Shaping a minibinder against a CBS domain

The target, a CBS domain from Thermoproteaceae, offers a surface where leucines and aromatic rings lie beside arginines and glutamates. A binder must cover greasy side chains without stranding their charged neighbours away from water or a partner. Every structure and outcome described here is computed, not measured.

Target sequence: MSLGQFVKRSPLTARPETPLREIVRLMAENNVGSVVLVDDANKPVGIITERDVVKALARGLTLDDQASRAGTMGDLVTAQPSEDAYVALKRMRERRIRHLVLVNNDGTLAGVISIRDLLEDVALKYLGDKVWWPPPED

Starting 87-residue minibinder: GLSEEEIVERNFEAFEEVFNFDKYAFETYLEIDDDDDDDDATPEEMLELLKSNFEIIIEILEENKDIFYDKYEEFIQELKDYIEEYQ

Folding the sequences together gives this model.
């Protein structure tokens, strides 16, 4: 199984300086749990999750604060879409991360995978690739 | 084409791969949750996803028991036992 098979839709992106108010609005309007922070070249420089926002507010940040103050910045763990999902999951465990940013060879954003994404729909996607299901009746 | 035995064996290999992958993903989620919980799903939601995946495998095995013979019973019990550990 490759990581690319688990990407359900294009990840939402925002600038690191985007206010948390806008981040929350993007998450709610698009029903997503994370937003990738990108530079002018569409290269990922961070990621911000719903839990990051909750933690930031608990620490005393406000919705006027920049996403970069709440999200994970720098040291971003990345992978290519062609990477084996099991290998990537082992690395996520070792690095203690629940979200993995996918990048193309040129460093531009290709997608985002969460542990939830890896668990959700895996049986159907993997079984469809590997398992003969009894053929439809004629 | 594949013989019935070859189909059954390939199917069981794939079911085992899904079972092992899902176990590892769920255990990874739980392990990280205790230290720095940076997730958009609750433990209850993740357990329900795991159960749903295992129920799909069980349903396939039970609906096709004539094809899978005795192999499905042992595997179904493994799936059920794993889920019960987290109740």
């Amino acid at each position: 199984m490759s990581l690319g098979q688990f990407v359900k839709r294009s990840p939402l992106t925002a600038r690191p300086e985007t206010p948390l108010r806008e981040i929350v609005r993007l998450m709610a309007e698009n029903n997503v749990g994370s937003v990738v922070l990108v530079d002018d070249a569409n290269k990922p420089v961070g990621i911000i999750t719903e839990r990051d926002v909750v933690k930031a507010l608990a620490r005393g940040l406000t919705l006027d604060d920049q996403a970069s103050r709440a999200g994970t910045m720098g040291d971003l763990v990345t992978a290519q879409p062609s990477e084996d999902a099991y290998v990537a999951l082992k690395r996520m465990r070792e690095r203690r991360i629940r979200h993995l940013v996918l990048v193309n060879n040129d460093g531009t954003l290709a997608g985002v995978i969460s542990i939830r994404d890896l668990l959700e729909d895996v049986a159907l996607k993997y079984l469809g690739d590997k398992v003969w299901w009894p053929p439809p009746e004629d | 084409g594949l013989s019935e035995e070859e189909i059954v064996e390939r199917n069981f290999e794939a079911f085992e791969e899904v079972f092992n992958f899902d176990k590892y993903a769920f255990e990874t989620y739980l392990e990280i949750d205790d230290d720095d919980d940076d997730d958009d799903a609750t433990p209850e939601e993740m357990l329900e996803l795991l159960k749903s995946n295992f129920e799909i495998i069980i349903e396939i095995l039970e609906e096709n028991k004539d094809i899978f013979y005795d192999k499905y019973e042992e595997f179904i019990q493994e799936l059920k036992d794993y889920i019960e550990e987290y109740q």

The binder faces the target with two helices and the acidic loop between them. Each variant is made from the working design, the best so far, and compared with it. Target residues are identified as such; all others, and all changes, belong to the binder.

Problem 1. What follows from A25M in the first helix and D35S in the loop?

Solution. The variant ranks worse, so the starting design stays. A25 rests against target L89, while methionine also reaches target L118, L119 and V122, and F21 loses its contact with target L118. The longer side chain may crowd its neighbour, although D35S, which adds a backbone hydrogen bond with target R51, could also contribute.

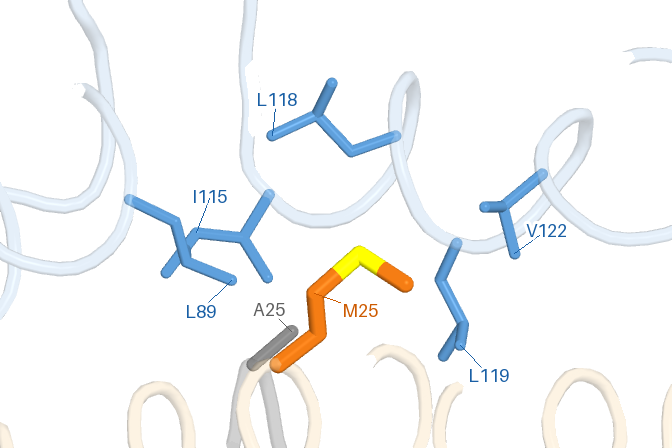
A25M, with the old side chain in gray, the new in orange, and target L89, I115, L118, L119 and V122 in blue. The close-ups each come from a single predicted structure, whose polar contacts are dashed; the text follows the consensus of the predictions, so the two can differ.

Problem 2. How do Y24V and Y29F in the first helix fare with D36Y in the loop?

Solution. They are predicted to be beneficial, and this variant becomes the working design. V24 keeps tyrosine's contacts with target Y86 and L89 but releases target K90 and R93, the latter now forming a salt bridge with E27. F29 stays against target R98, giving up a backbone hydrogen bond there and contact with target I115. Y36 meets target R51, where aspartate had no lasting partner. Trimming position 24 may make room for the salt bridge, but no single change can take the credit.

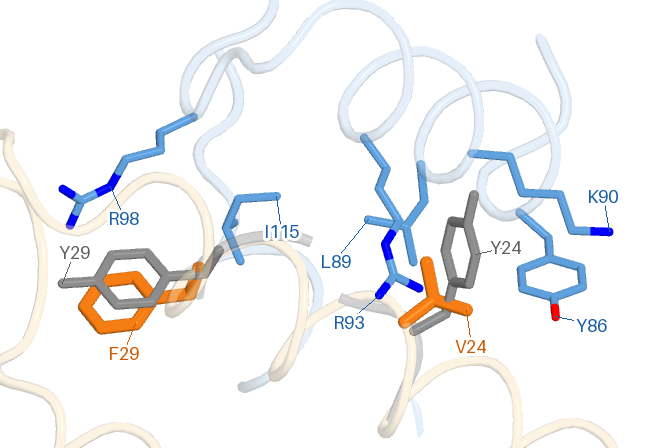
Y24V and Y29F with target Y86, L89, K90, R93, R98 and I115.

Problem 3. What do E17R and E27D, both in the first helix, do?

Solution. The pair is predicted to be very harmful and is dropped. E17 hydrogen-bonds to target Y126 and E27 pairs with target R93, but the variant cannot be placed reliably on the target. Reversing one charge and shortening the other side chain plausibly disrupts these polar links.

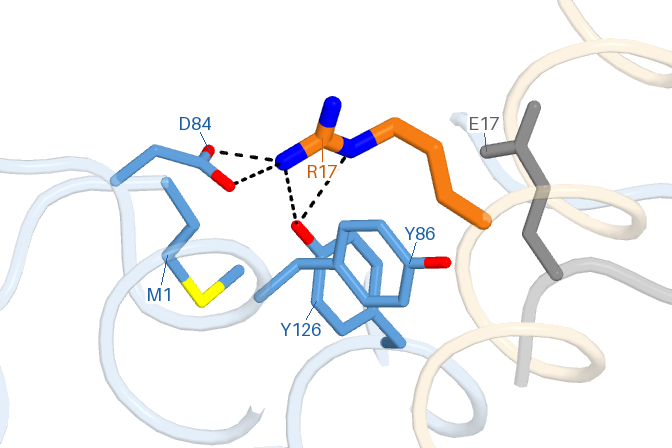
E17R with target M1, D84, Y86 and Y126.

Problem 4. What happens with E27P in the first helix and A41L in the loop?

Solution. This variant ranks far worse and is discarded. Its binding position is uncertain, leaving its contacts unknown. Proline cannot keep the salt bridge to target R93 and tends to break helices, while leucine might be too bulky where A41 meets target R116.

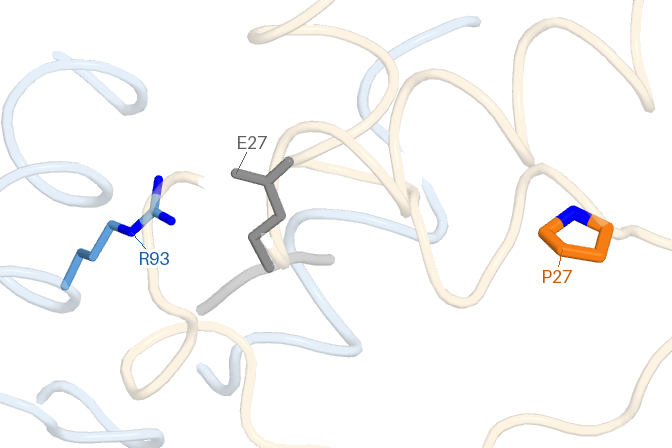
E27P near target R93, with the variant superimposed on the earlier design's pose.

Problem 5. How does the binder respond to N11Q and F29Y in the first helix and N53K in the second?

Solution. The predicted effect is strongly negative, and the working design stands. There, N11 touches target V131, F29 touches target R98, and N53 hydrogen-bonds to the backbone of target L119 beside target A123. No trustworthy complex emerges for the variant. Losing the short asparagine's fit at position 53 is one possible cause.

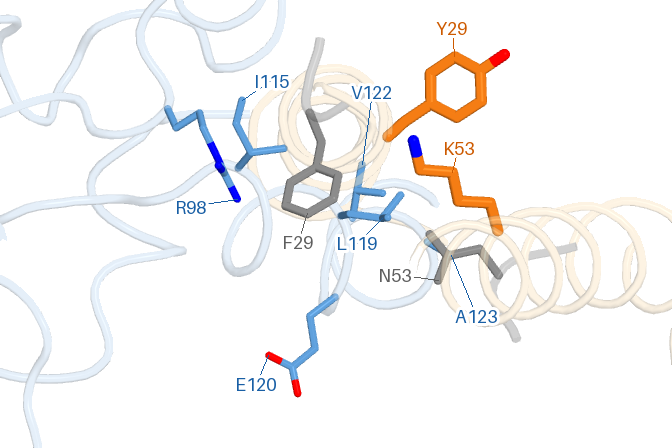
N53K and F29Y overlaid on the earlier design's pose, with target R98, I115, L119 and A123.

Problem 6. What comes of F12W and D22S in the first helix?

Solution. The result is a better predicted binder, and both changes are carried forward. Neither residue at position 12 has a steady target contact. D22 presses against target L119, whereas serine only grazes target L119 and V122. Removing a charge from this greasy patch may lower the cost of shedding water, though tryptophan could also act within the binder. The gain comes despite D37 approaching the like-charged target E50.

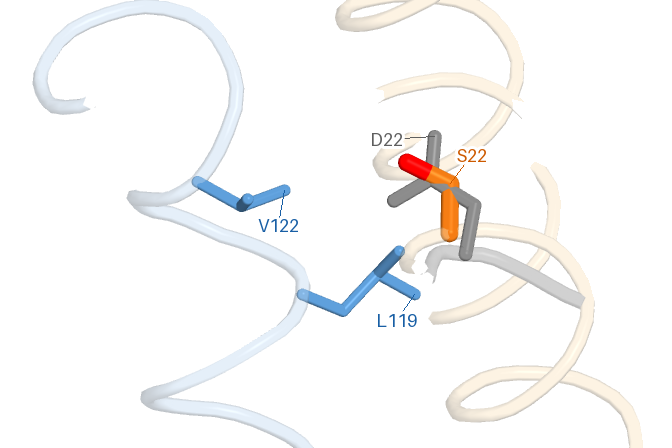
D22S with target L119 and V122.

Problem 7. What is the effect of E4R and N11M in the first helix with D39G in the loop?

Solution. It is predicted to be neutral, so nothing is adopted. Position 4 stays off the interface, and position 39 only brushes the target either way. M11 trades asparagine's contact with target V131 for target K130 and W133, apparently an even exchange.

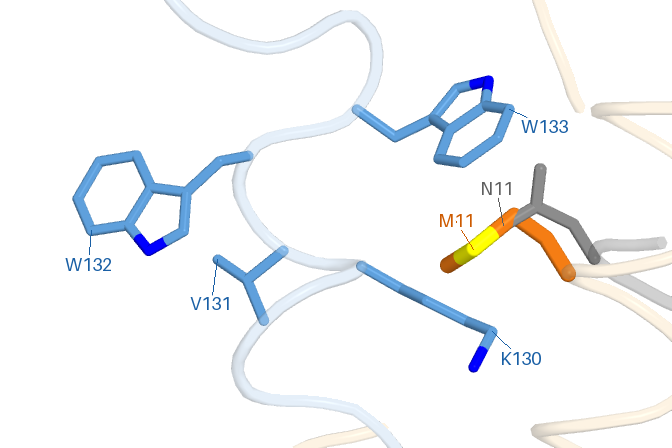
N11M with target K130, V131, W132 and W133.

Problem 8. How do the loop changes Y36V and D40A fare?

Solution. They rank about the same and are left behind. Y36 by now only skims target E50, and valine similarly skims target R51, R98 and H99. A40 loses aspartate's backbone hydrogen bond with target R116, and A41 leaves that arginine too, suggesting that these loop contacts contribute little.

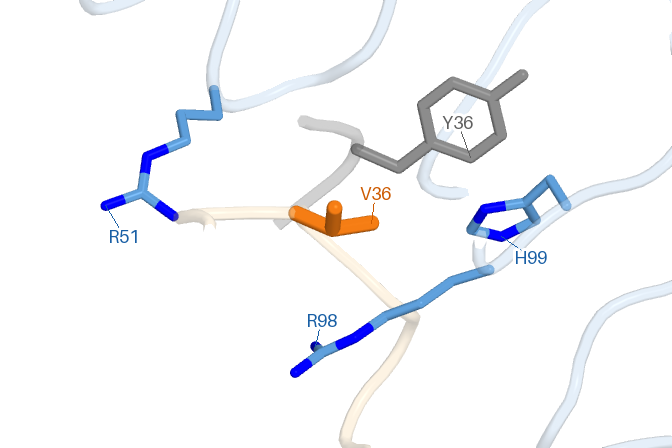
Y36V with target R51, R98 and H99, the old binder superimposed on the new pose.

Problem 9. What follows from F29Y in the first helix and E45R in the second?

Solution. The pair is predicted to be harmless, but is not kept. Either ring at position 29 now lies against target R98 with a backbone hydrogen bond, so the hydroxyl seems unimportant. R45 replaces a salt bridge to target R116 with neighbouring positive charges. The contacts do not explain why this is tolerated.

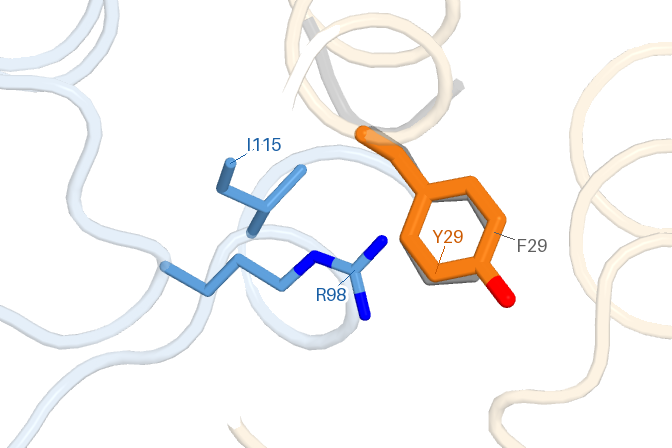
F29Y with target R98 and I115.

Problem 10. What do A14M in the first helix and A41D in the loop do?

Solution. The ranking is essentially unchanged, and the working design stays. A14 touches target Y126 and V131, while methionine touches target Y126 and L127. D41 keeps alanine's contact with target R116 and adds a salt bridge, whose value may be offset by competition from water.

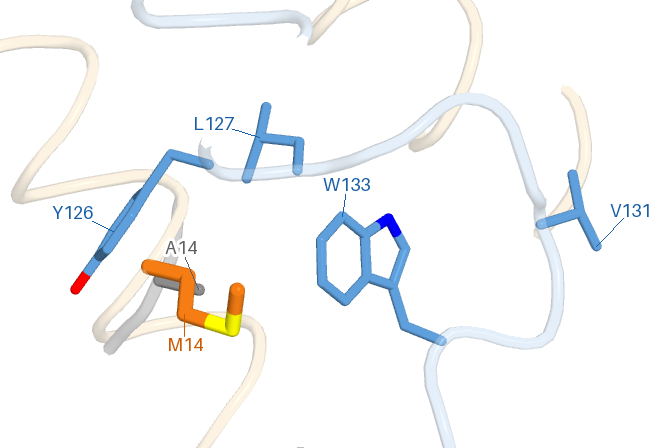
A14M with target Y126, L127, V131 and W133.

Problem 11. What happens when N20Q in the first helix joins D35H and D38E in the loop?

Solution. The set is predicted to be neutral and is not retained. Both amides at position 20 merely graze target Y86. H35 gives up a salt bridge to target R51, and position 38, formerly free, lightly meets target G33 and E50. This stretch of loop appears to be loosely engaged.

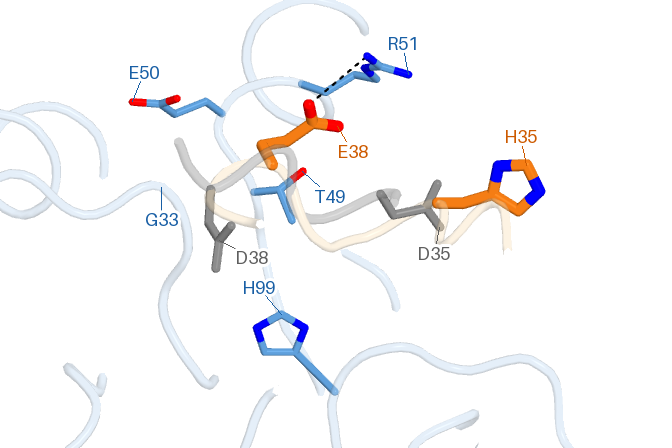
D38E and D35H with target G33, T49, E50, R51 and H99.

Problem 12. How does N20D in the first helix fare with M46L and N53K in the second?

Solution. This is a much poorer predicted binder and is set aside. Position 20 remains marginal, and L46 keeps methionine's contacts with target R116 and L119 but loses target I115. K53 hydrogen-bonds to the backbone of target E120 instead of L119 and leaves target A123. The salt bridge from E27 to target R93 also disappears, suggesting a shifted interface. Both variants containing N53K rank far worse, which casts suspicion on lysine without isolating it.

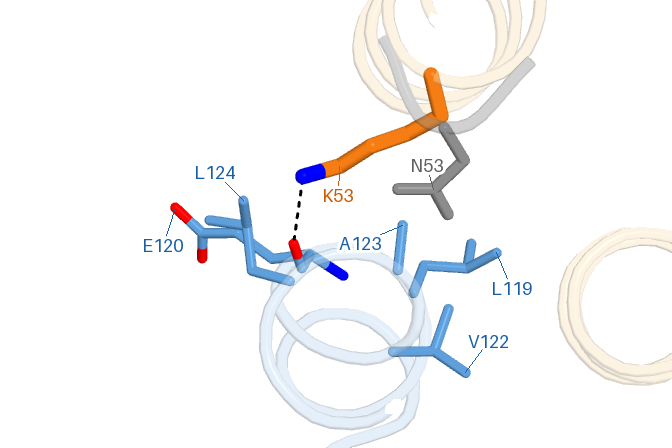
N53K with target L119, E120, V122, A123 and L124.

Problem 13. What comes of A25F in the first helix and I32Q in the loop?

Solution. They are predicted to be strongly deleterious, and neither is kept. F25 reaches beyond alanine's partners to target L118 and V122, while F21 loses target A85, L89 and L118 and meets target Y126. As with methionine, bulk at position 25 seems to displace F21. Meanwhile, Q32 retains only target R96 from isoleucine's hold on target R96, I97 and R98.

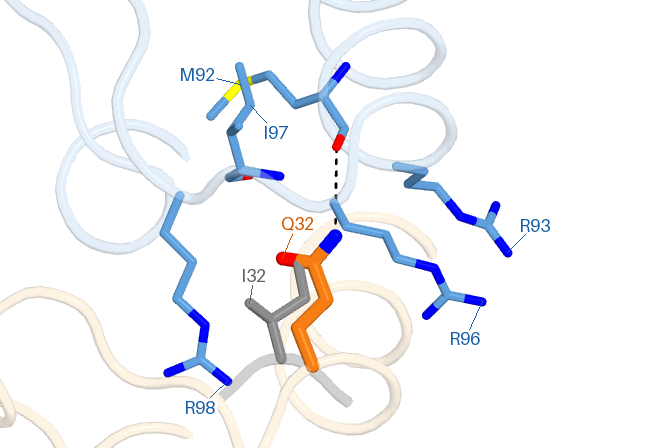
I32Q with target M92, R93, R96, I97 and R98.

Problem 14. What is the effect of N11M in the first helix with D34E and Y36D in the loop?

Solution. The variant ranks about level with the working design, which remains. M11 keeps the contact with target V131 and adds target W132, while positions 34 and 36 make only glancing contacts before and after. Once more, methionine at position 11 brings no evident gain.

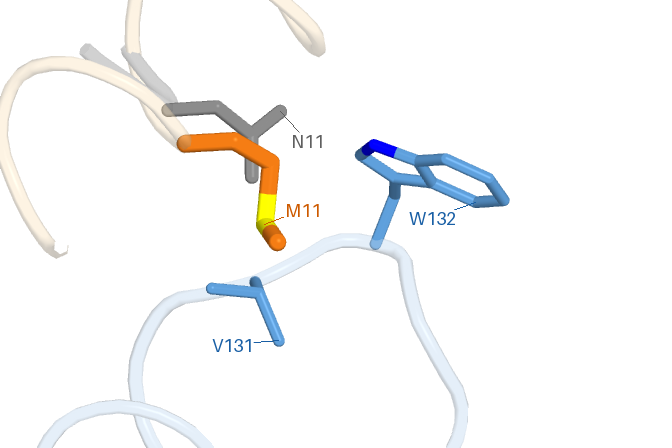
N11M with target V131 and W132.

Problem 15. How does the binder respond to F21E and A25G in the first helix and Y36H in the loop?

Solution. The predicted effect is strongly negative, so the changes are dropped. F21 nestles among target A85, Y86, L89, L118 and V122. Glutamate gains a hydrogen bond to target Y126 but abandons target A85, L89 and L118. Glycine loosens alanine's packing against target L89 and L119 and may destabilize the helix, while position 36 stays peripheral. Lost hydrophobic packing is the likely cost.

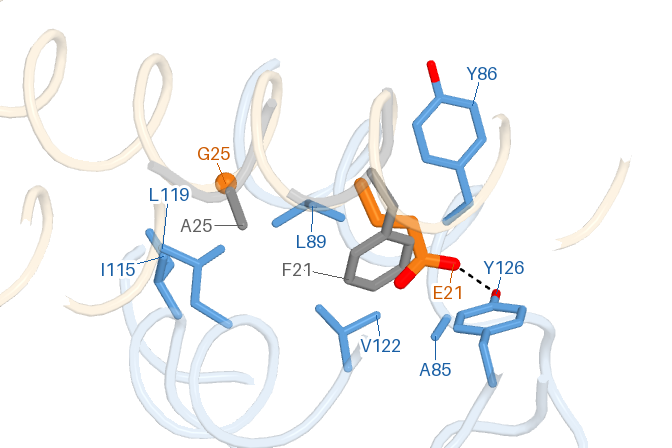
F21E and A25G with target A85, Y86, L89, L119, V122 and Y126.

Problem 16. What follows from F21V in the first helix, I32E in the loop and N53F in the second helix?

Solution. The variant ranks far worse and is rejected. With no dependable placement, only the old contacts offer clues. Valine would underfill the hollow around target L89 and L118, glutamate puts a charge where isoleucine meets target I97, and a phenyl ring cannot hydrogen-bond to the backbone of target L119. Any of these could matter.

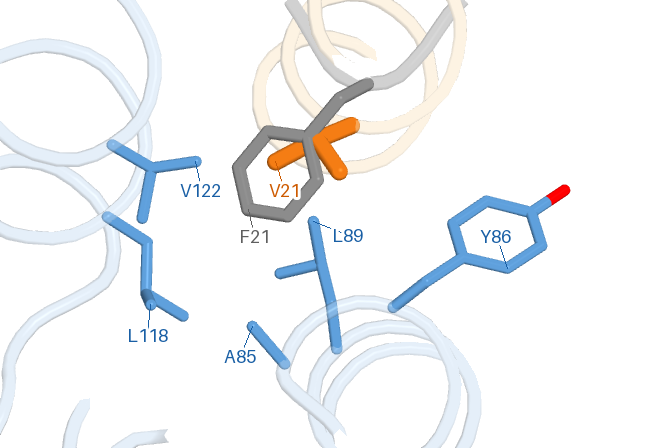
F21V with target A85, Y86, L89, L118 and V122.

Problem 17. What do F21Y in the first helix and D33K in the loop do?

Solution. They are predicted to be neutral and are not adopted. Y21 preserves phenylalanine's contacts, reaches target M1 and hydrogen-bonds to the backbone of target L118. Position 33, previously unengaged, gains a backbone hydrogen bond with target R98. Keeping the ring probably preserves the fit, while the new bonds may only replace bonds to water.

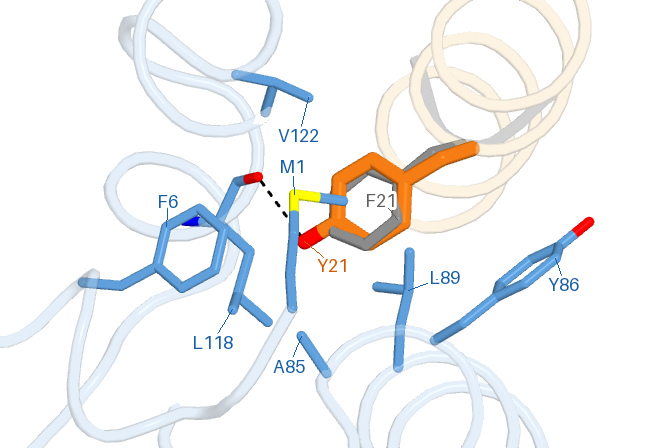
F21Y with target M1, A85, Y86, L89, L118 and V122.

The best design overall is variant 6, carrying F12W, D22S, Y24V, Y29F and D36Y. It ranks better than the start, and its interface is predicted with confidence.

Final sequence: GLSEEEIVERNWEAFEEVFNFSKVAFETFLEIDDDYDDDDATPEEMLELLKSNFEIIIEILEENKDIFYDKYEEFIQELKDYIEEYQ

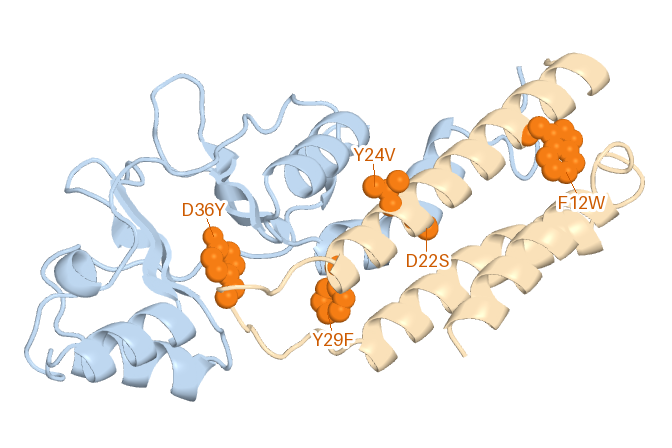
The final complex, with the target pale blue, the binder pale orange and the side chains that differ from the start as orange spheres.

What does this target want? Because the changes come in groups, preferences at single positions are inferences. The predictions favor an aromatic ring, phenylalanine or tyrosine, at binder position 21, seated among target A85, Y86, L89, L118 and V122. They favor alanine one turn away at 25, where larger side chains appear to crowd the ring. Compact, uncharged residues at 22 and 24 suit the same hydrophobic face.

Around that centre, the favored design has glutamate at 17 by target Y126, glutamate at 27 paired with target R93, and an aromatic ring at 29 against target R98. Isoleucine at 32 covers target R96 through R98, methionine at 46 reaches target I115, and asparagine at 53 bonds to the backbone of target L119. Positions 11 and 14 and much of the loop from 33 to 41 tolerate the substitutions tried, and an added polar contact is no guarantee of a better ranking.

The predictions argue against bulk at 25, losing the ring at 21, a polar residue at 32, lysine or phenylalanine at 53, and combinations that disturb the glutamates at 17 and 27.